Client: Which surface of the target does this nanobody cover?

Consultant: It covers a strand edge, neighbouring hydrophobic side chains and an arginine-rich N-terminal loop of a TonB C-terminal domain-containing protein from unclassified Elusimicrobiota. All structures and outcomes here are computed, with nothing measured.

Client: The target sequence is: MGNRRILKRVSPVSPDWVATRSLDLTVTVRFQVLPDGRVKPGAVIQKTSGFPDIDTRAIKALSQWRFQPVEAKAGAAEVWGRVTFRFTS

The starting nanobody, numbered sequentially rather than by an antibody scheme, is: QVQLVESGGGLVQAGGSLRLSCAASGRTSILLAMGWFRQAPGKEREIVGAISLLDDSTYYADSVRGRVTISRDYAQNTVYLQMNSLKPEDTAVYYCAASKFDLVDGYYTEDSYDYWGQGTQVTVSS

Predicted structure:
Amino acid sequence: MGNRRILKRVSPVSPDWVATRSLDLTVTVRFQVLPDGRVKPGAVIQKTSGFPDIDTRAIKALSQWRFQPVEAKAGAAEVWGRVTFRFTS
Amino acid sequence: QVQLVESGGGLVQAGGSLRLSCAASGRTSILLAMGWFRQAPGKEREIVGAISLLDDSTYYADSVRGRVTISRDYAQNTVYLQMNSLKPEDTAVYYCAASKFDLVDGYYTEDSYDYWGQGTQVTVSS
């Protein structure tokens, strides 16, 4: 598996209460990238932040990412990735 | 903002060793990954290696396989690149980079990093 370029990265929007409460939260998401460079719907929370609102914000941001397209070959598997987002003050 | 400052570059004989440092300052609490890139004259900038600030897992490019080690201190504001058995081909400007995301498994390109240092020159003489 070679390195694949990222054409667009979007940060999640952190709600004010994370900073107000001095929290330091992470959420780890597993996802697939389609040959055309889009993130496949149905990304999986591998490690929750403990707050559904935070987890949802991470998924929403990730869905806006765009990766370098690759040629789709018959039988080619979609590439899996794993990303951790941090919400902190 | 996050600022990255590399140090430790210089002239070294082939076969020698050099340790580069990258000091991060500013809002470093947002960082989850750091990496080292290098650029030789007339070439594109390329990954040397990377480290996750979450679990200290590392990645190394094939071109430096077995010759470099990335580590960090307890404060996690400084990352090191230990380079051994240096070759003239390692001559380059070395850059520290940092990311707000810890993204693994095949995404070690410059597009994955948000913050960059100004670079430090490493010159390996034969």
């Amino acid at each position: 598996m070679g390195n694949r370029r990222i054409l667009k990265r979007v940060s999640p929007v952190s709600p004010d209460w994370v900073a107000t409460r001095s929290l330091d939260l992470t959420v780890t998401v597993r996802f697939q990238v389609l040959p055309d460079g889009r993130v496949k719907p149905g990304a999986v929370i591998q490690k929750t932040s403990g707050f559904p609102d935070i987890d949802t914000r991470a998924i929403k941001a990730l869905s806006q990412w765009r990766f370098q397209p690759v040629e789709a070959k018959a039988g080619a598997a979609e590439v899996w990735g794993r990303v951790t987002f941090r919400f902190t003050s | 903002q996050v600022q990255l400052v590399e140090s430790g570059g210089g002239l070294v004989q082939a076969g020698g060793s050099l340790r580069l440092s990258c000091a991060a300052s500013g809002r470093t609490s947002i960082l989850l990954a750091m990496g080292w890139f290098r650029q030789a004259p007339g070439k594109e900038r390329e990954i040397v290696g990377a480290i996750s600030l979450l679990d200290d897992s590392t990645y190394y490019a094939d071109s430096v396989r077995g010759r470099v080690t990335i580590s960090r201190d307890y404060a996690q504001n400084t990352v090191y690149l230990q380079m051994n058995s240096l070759k003239p081909e390692d001559t380059a400007v070395y850059y520290c980079a940092a990311s707000k995301f810890d993204l693994v498994d095949g995404y070690y390109t410059e597009d994955s990093y948000d913050y960059w240092g100004q670079g430090t020159q490493v010159t390996v003489s034969s």

What does the first step, V104I/D114E, do?

Consultant: In CDR3, Val104 pairs backbones with target Arg82, and Asp114 forms a salt bridge with target Arg9. The variant ranks worse than the start. Both interactions survive, but binder Tyr107 loses contact with target Asn3 and Arg4, suggesting that the larger side chains shift the loop.

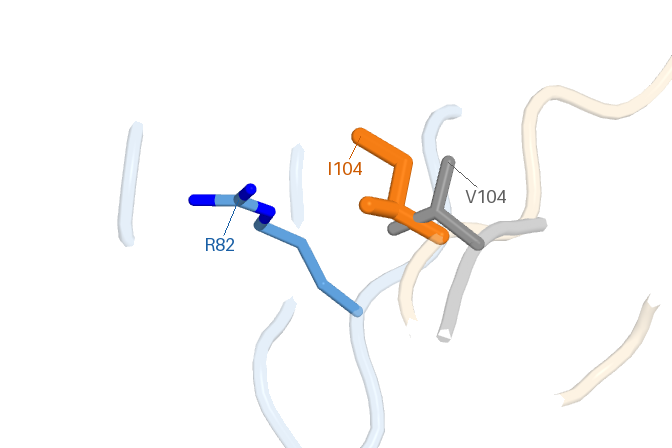
V104I beside target Arg82, with the old side chain gray, the new one orange and target residues blue. These views use one predicted model apiece and draw its polar contacts as dashes; only those that persist from model to model count as bonds in the text.

Client: What about K100I/Y107F?

Consultant: In CDR3, Lys100 hydrogen-bonds to target Ser11, while Tyr107 meets target Asn3, Arg4, Ile6 and Phe67. This is a better predicted binder and becomes the running best. Ile100 only grazes Ser11, while Phe107 leaves Ile6 and gains target Phe31, Val33 and Gly81. Losing the hydroxyl may suit that hydrophobic patch, though either replacement could be responsible.

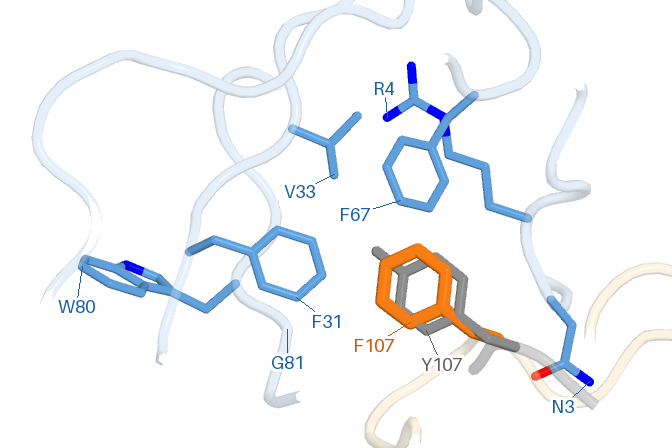
Y107F among target Asn3, Arg4, Phe31, Val33 and Phe67.

Client: And adding L103V/D105V?

Consultant: Binder Leu103 rests against target Ile6, Phe31, Trp65 and Val83, while binder Asp105 skims target Trp80 to Arg82. The pair scores far below the running best. Val103 keeps only Trp65 and Val83, Val105 reaches target Phe31 and Phe67, and backbone bonds to target Asn3 and Arg4 disappear. The loop probably rearranges at their expense.

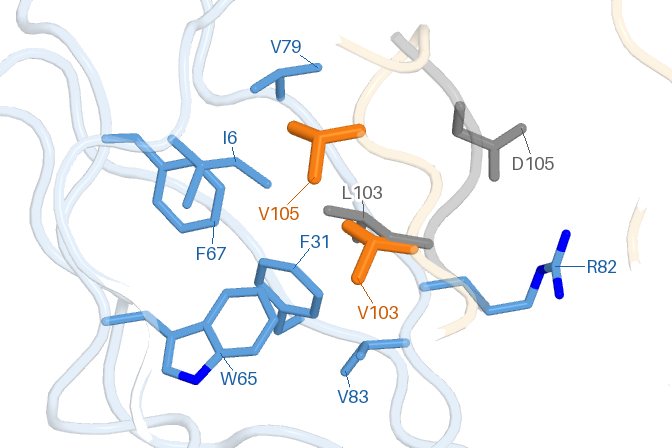
L103V/D105V with target Ile6, Phe31, Trp65, Phe67 and Val83.

Client: How does L103F fare alone?

Consultant: It replaces the same leucine in that hydrophobic patch and is predicted to weaken binding greatly. Phe103 retains target Ile6, Trp65 and Val83 but loses Phe31, so shape seems to matter more than added bulk.

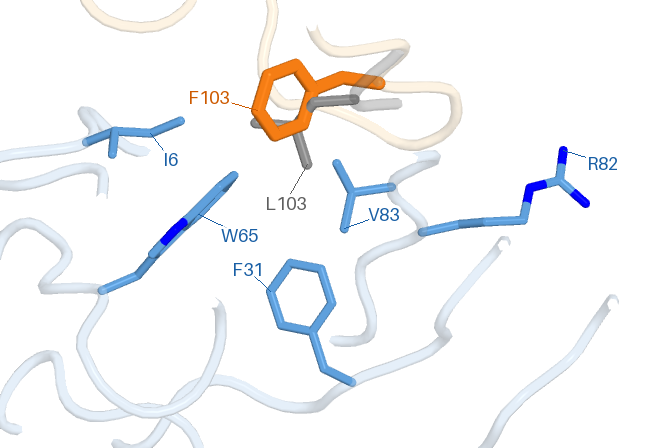
L103F with target Ile6, Phe31, Trp65 and Val83.

Client: What happens with T109E?

Consultant: Thr109 in CDR3 lies against target Asn3 and Arg5. Glutamate ranks far worse. It touches only Asn3, forming no salt bridge with the arginine; a compact side chain may fit better here.

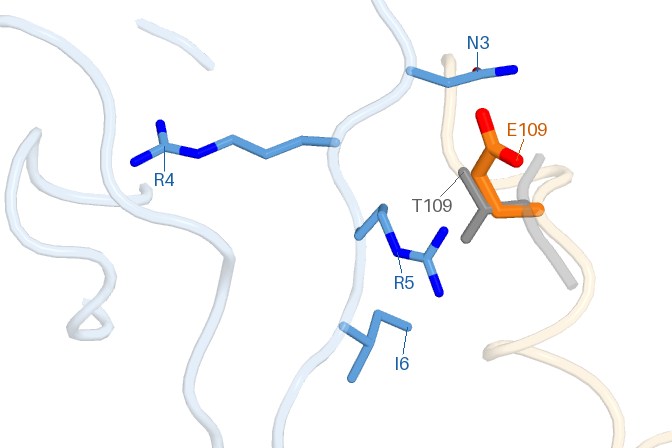
T109E beside target Asn3, Arg4 and Arg5.

Client: And T109A/D111M?

Consultant: Besides that threonine, this changes binder Asp111, which touches target Ile6 and makes a backbone hydrogen bond with Arg9. The result is a far poorer predicted binder. Met111 keeps those contacts, but binder Ala109, Phe107 and Tyr108 all lose interactions with target Asn3. That loosening may explain it, without singling out either replacement.

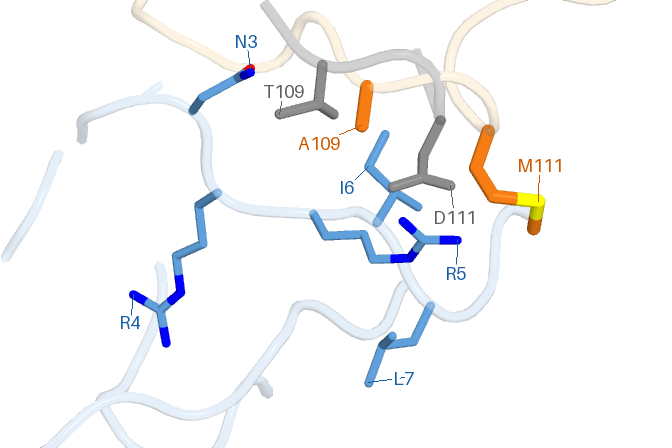
T109A/D111M along target Asn3 to Leu7.

Client: What does D102E do?

Consultant: Asp102 in CDR3 pairs backbones with target Thr84. The variant scores below the running best. Glu102 keeps that bond, so the contacts don't explain the drop.

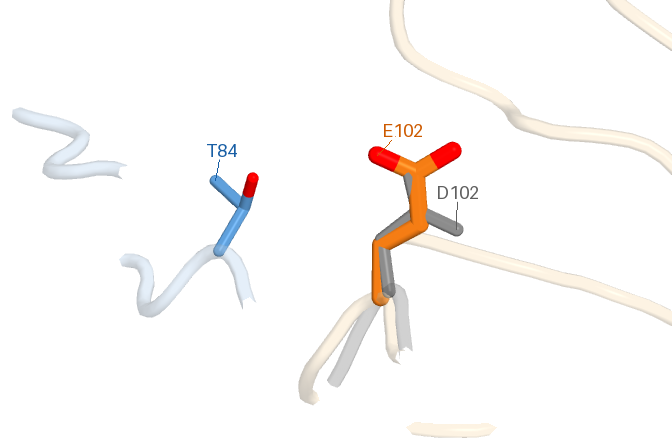
D102E beside target Thr84.

Client: How about L32D/G106Q?

Consultant: Leu32 in CDR1 covers target Thr84 and Arg86, and Gly106 in CDR3 pairs backbones with target Arg4. This step ranks far worse. The binder cannot be placed reliably, so its new contacts are unknown. Burying a charge or losing glycine's flexibility could each be costly.

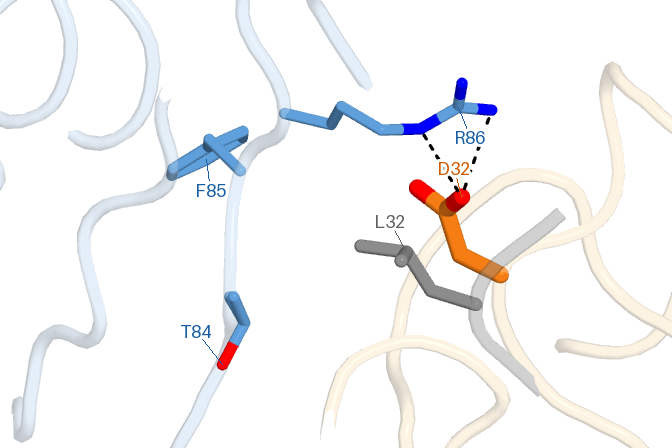
L32D with target Thr84, Phe85 and Arg86.

Client: And F107E/D114Y?

Consultant: Binder Phe107 sits against target Phe31, Val33 and Phe67, and binder Asp114 pairs with target Arg9. Replacing both is predicted to weaken binding sharply. No dependable arrangement emerges, plausibly because a charge faces a hydrophobic patch while a salt bridge is removed.

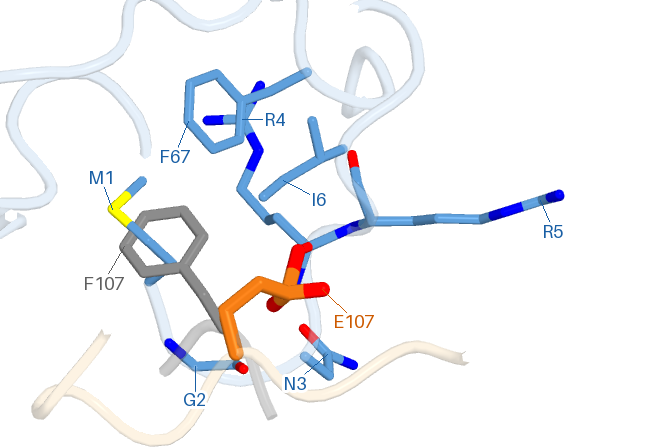
F107E with target Asn3, Arg4, Ile6 and Phe67.

Client: What comes of D105W/S112N?

Consultant: Both CDR3 residues make only glancing contact, Asp105 with target Trp80 to Arg82 and Ser112 with target Ile6 and Arg9. The pair is a poorer predicted binder. Asn112 gains a backbone bond with Arg9, and Trp105 spreads over a patch including target Phe31 and Val33, which binder Phe107 loses. The two rings probably compete for space.

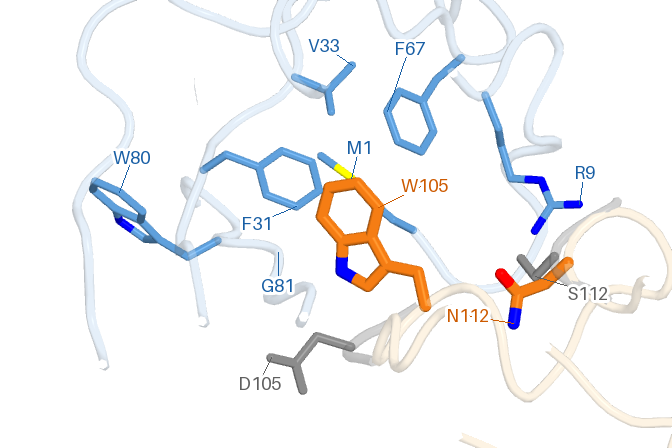
D105W/S112N with target Arg9, Phe31, Val33 and Trp80.

Client: What about L32Y alone?

Consultant: This again replaces the leucine over target Thr84 and Arg86, and it scores far below the running best. The binder's placement is uncertain. Together with the aspartate variant, this suggests a preference for a moderately sized nonpolar side chain.

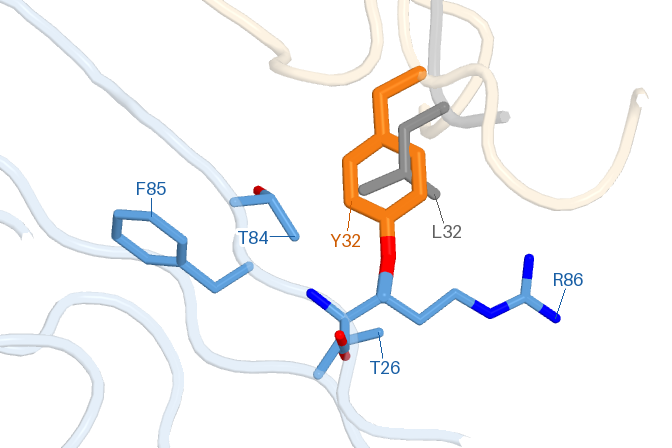
L32Y with target Thr26, Thr84, Phe85 and Arg86.

Client: And Y108F/D111T?

Consultant: Binder Tyr108 leans on target Asn3 and bonds to it through the backbone; binder Asp111 meets target Ile6 and Arg9. The ranking is about level, and the running best stays. Phe108 keeps the backbone bond, while Thr111 touches target Arg5 and bonds to Ile6's backbone instead of Arg9. Gains may offset losses.

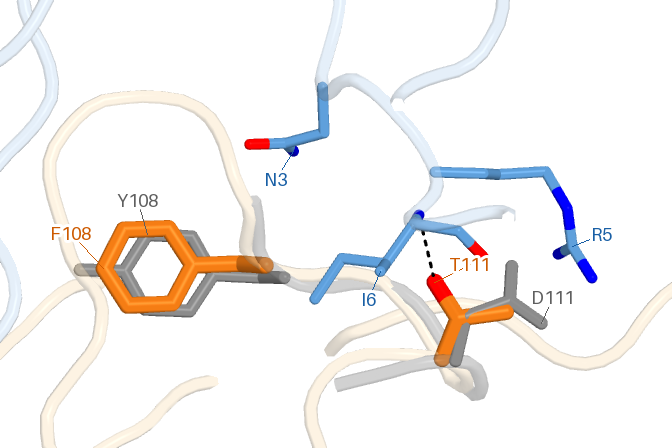
Y108F/D111T beside target Asn3, Arg5 and Ile6.

Client: What does L54F/Y59V do in CDR2?

Consultant: Leu54 touches target Thr84, and Tyr59 just brushes target Asn3. The variant ranks far worse. Phe54 adds target Thr26, but Val59 makes no lasting contact, and binder Phe107 and Tyr108 lose interactions with Asn3. Perhaps the ring shifts the binder, or Tyr59 supports CDR3.

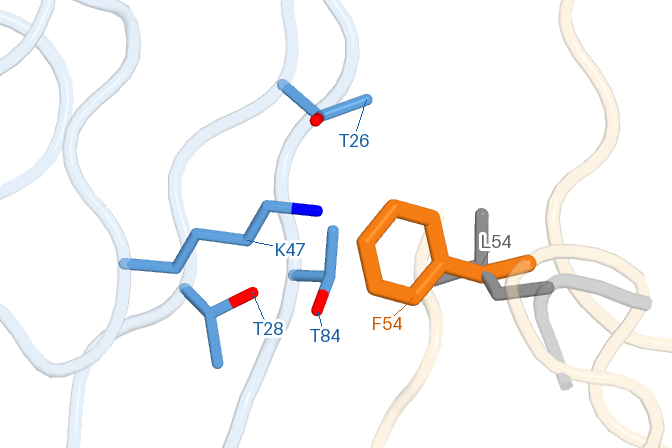
L54F with target Thr26, Thr28, Lys47 and Thr84.

Client: How about F101I?

Consultant: Phe101 in CDR3 contacts target Arg9, Ser11, Trp65 and Phe85. Isoleucine is predicted to strengthen binding and joins K100I/Y107F in the running best. It trades Ser11 for target Val83, and binder Asp111 gains a bond to the backbone of target Ile6. The branched side chain probably fits closer to the strand.

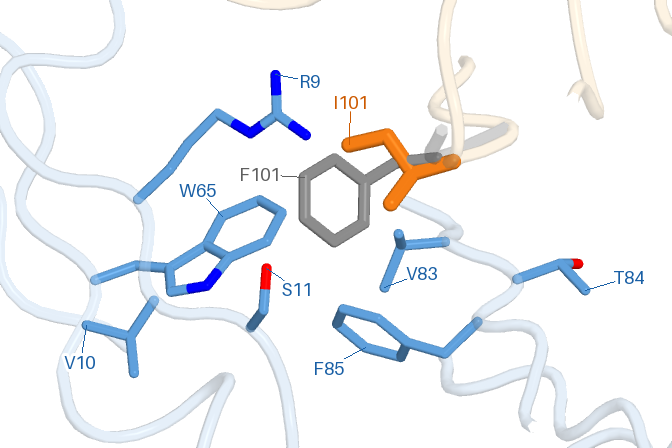
F101I among target Arg9, Ser11, Trp65, Val83 and Phe85.

Client: And I100L/F107W on that design?

Consultant: Binder Ile100 grazes target Arg9 and Ser11, while binder Phe107 fills the patch around target Phe31. The pair scores below the running best. Leu100 has no persistent contact. Trp107 bonds to the backbone of target Trp80 but loses Phe31, and backbone bonds to target Asn3 and Arg4 vanish. The larger ring may displace the loop.

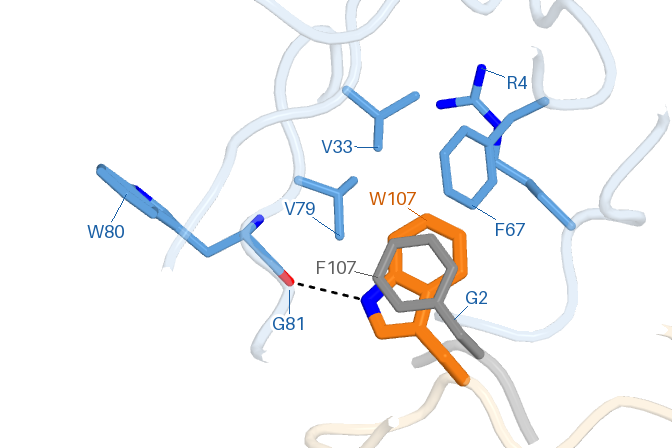
F107W with target Arg4, Val33, Phe67 and Trp80.

Client: What happens with S29Q/T109H?

Consultant: Ser29 in CDR1 makes a backbone bond with target Arg86, and binder Thr109 lies along target Asn3 to Arg5. This is a poorer predicted binder. Gln29 keeps its bond, but His109 loses target Arg4, and binder Gly106 and Phe107 lose their backbone bonds. Threonine's shape may again be what seats this stretch.

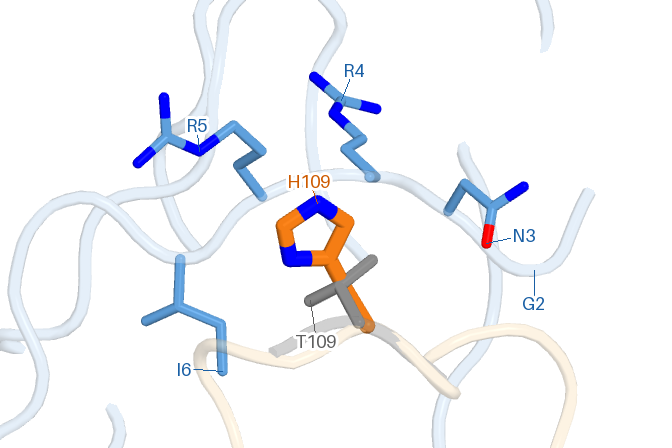
T109H along target Gly2 to Ile6.

Client: Which design is best overall?

Consultant: The one carrying K100I/F101I/Y107F ranks far better than the start, with a confidently predicted interface. Its sequence is: QVQLVESGGGLVQAGGSLRLSCAASGRTSILLAMGWFRQAPGKEREIVGAISLLDDSTYYADSVRGRVTISRDYAQNTVYLQMNSLKPEDTAVYYCAASIIDLVDGFYTEDSYDYWGQGTQVTVSS

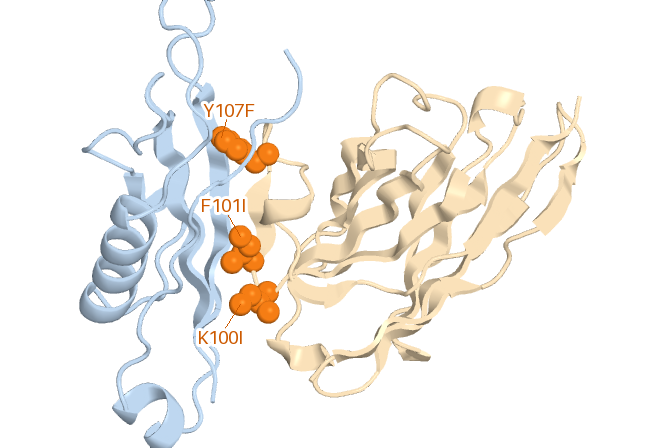
The final complex, target pale blue and binder pale orange, with the K100I/F101I/Y107F side chains as orange spheres.

Client: So what does this target want from a binder?

Consultant: The predictions favor well-fitted hydrophobic side chains in CDR3: Ile101 against target Trp65, Val83 and Phe85, Leu103 against target Phe31 and Val83, and Phe107 against target Phe31, Val33 and Phe67. Around them, binder Asp102 and Val104 pair backbones with the target strand, while binder residues 106 to 108 hold the N-terminal loop.

They also favor keeping the binder's Leu32, Leu54, compact Thr109 and the Asp114 salt bridge, although positions 54, 107 and 114 are only ever changed alongside others. Binder positions 108 and 111 appear to allow some variation. Avoid charge or bulk at 32 and 109, resizing 103, and large rings that gain contacts at the cost of backbone bonds to target Asn3 and Arg4.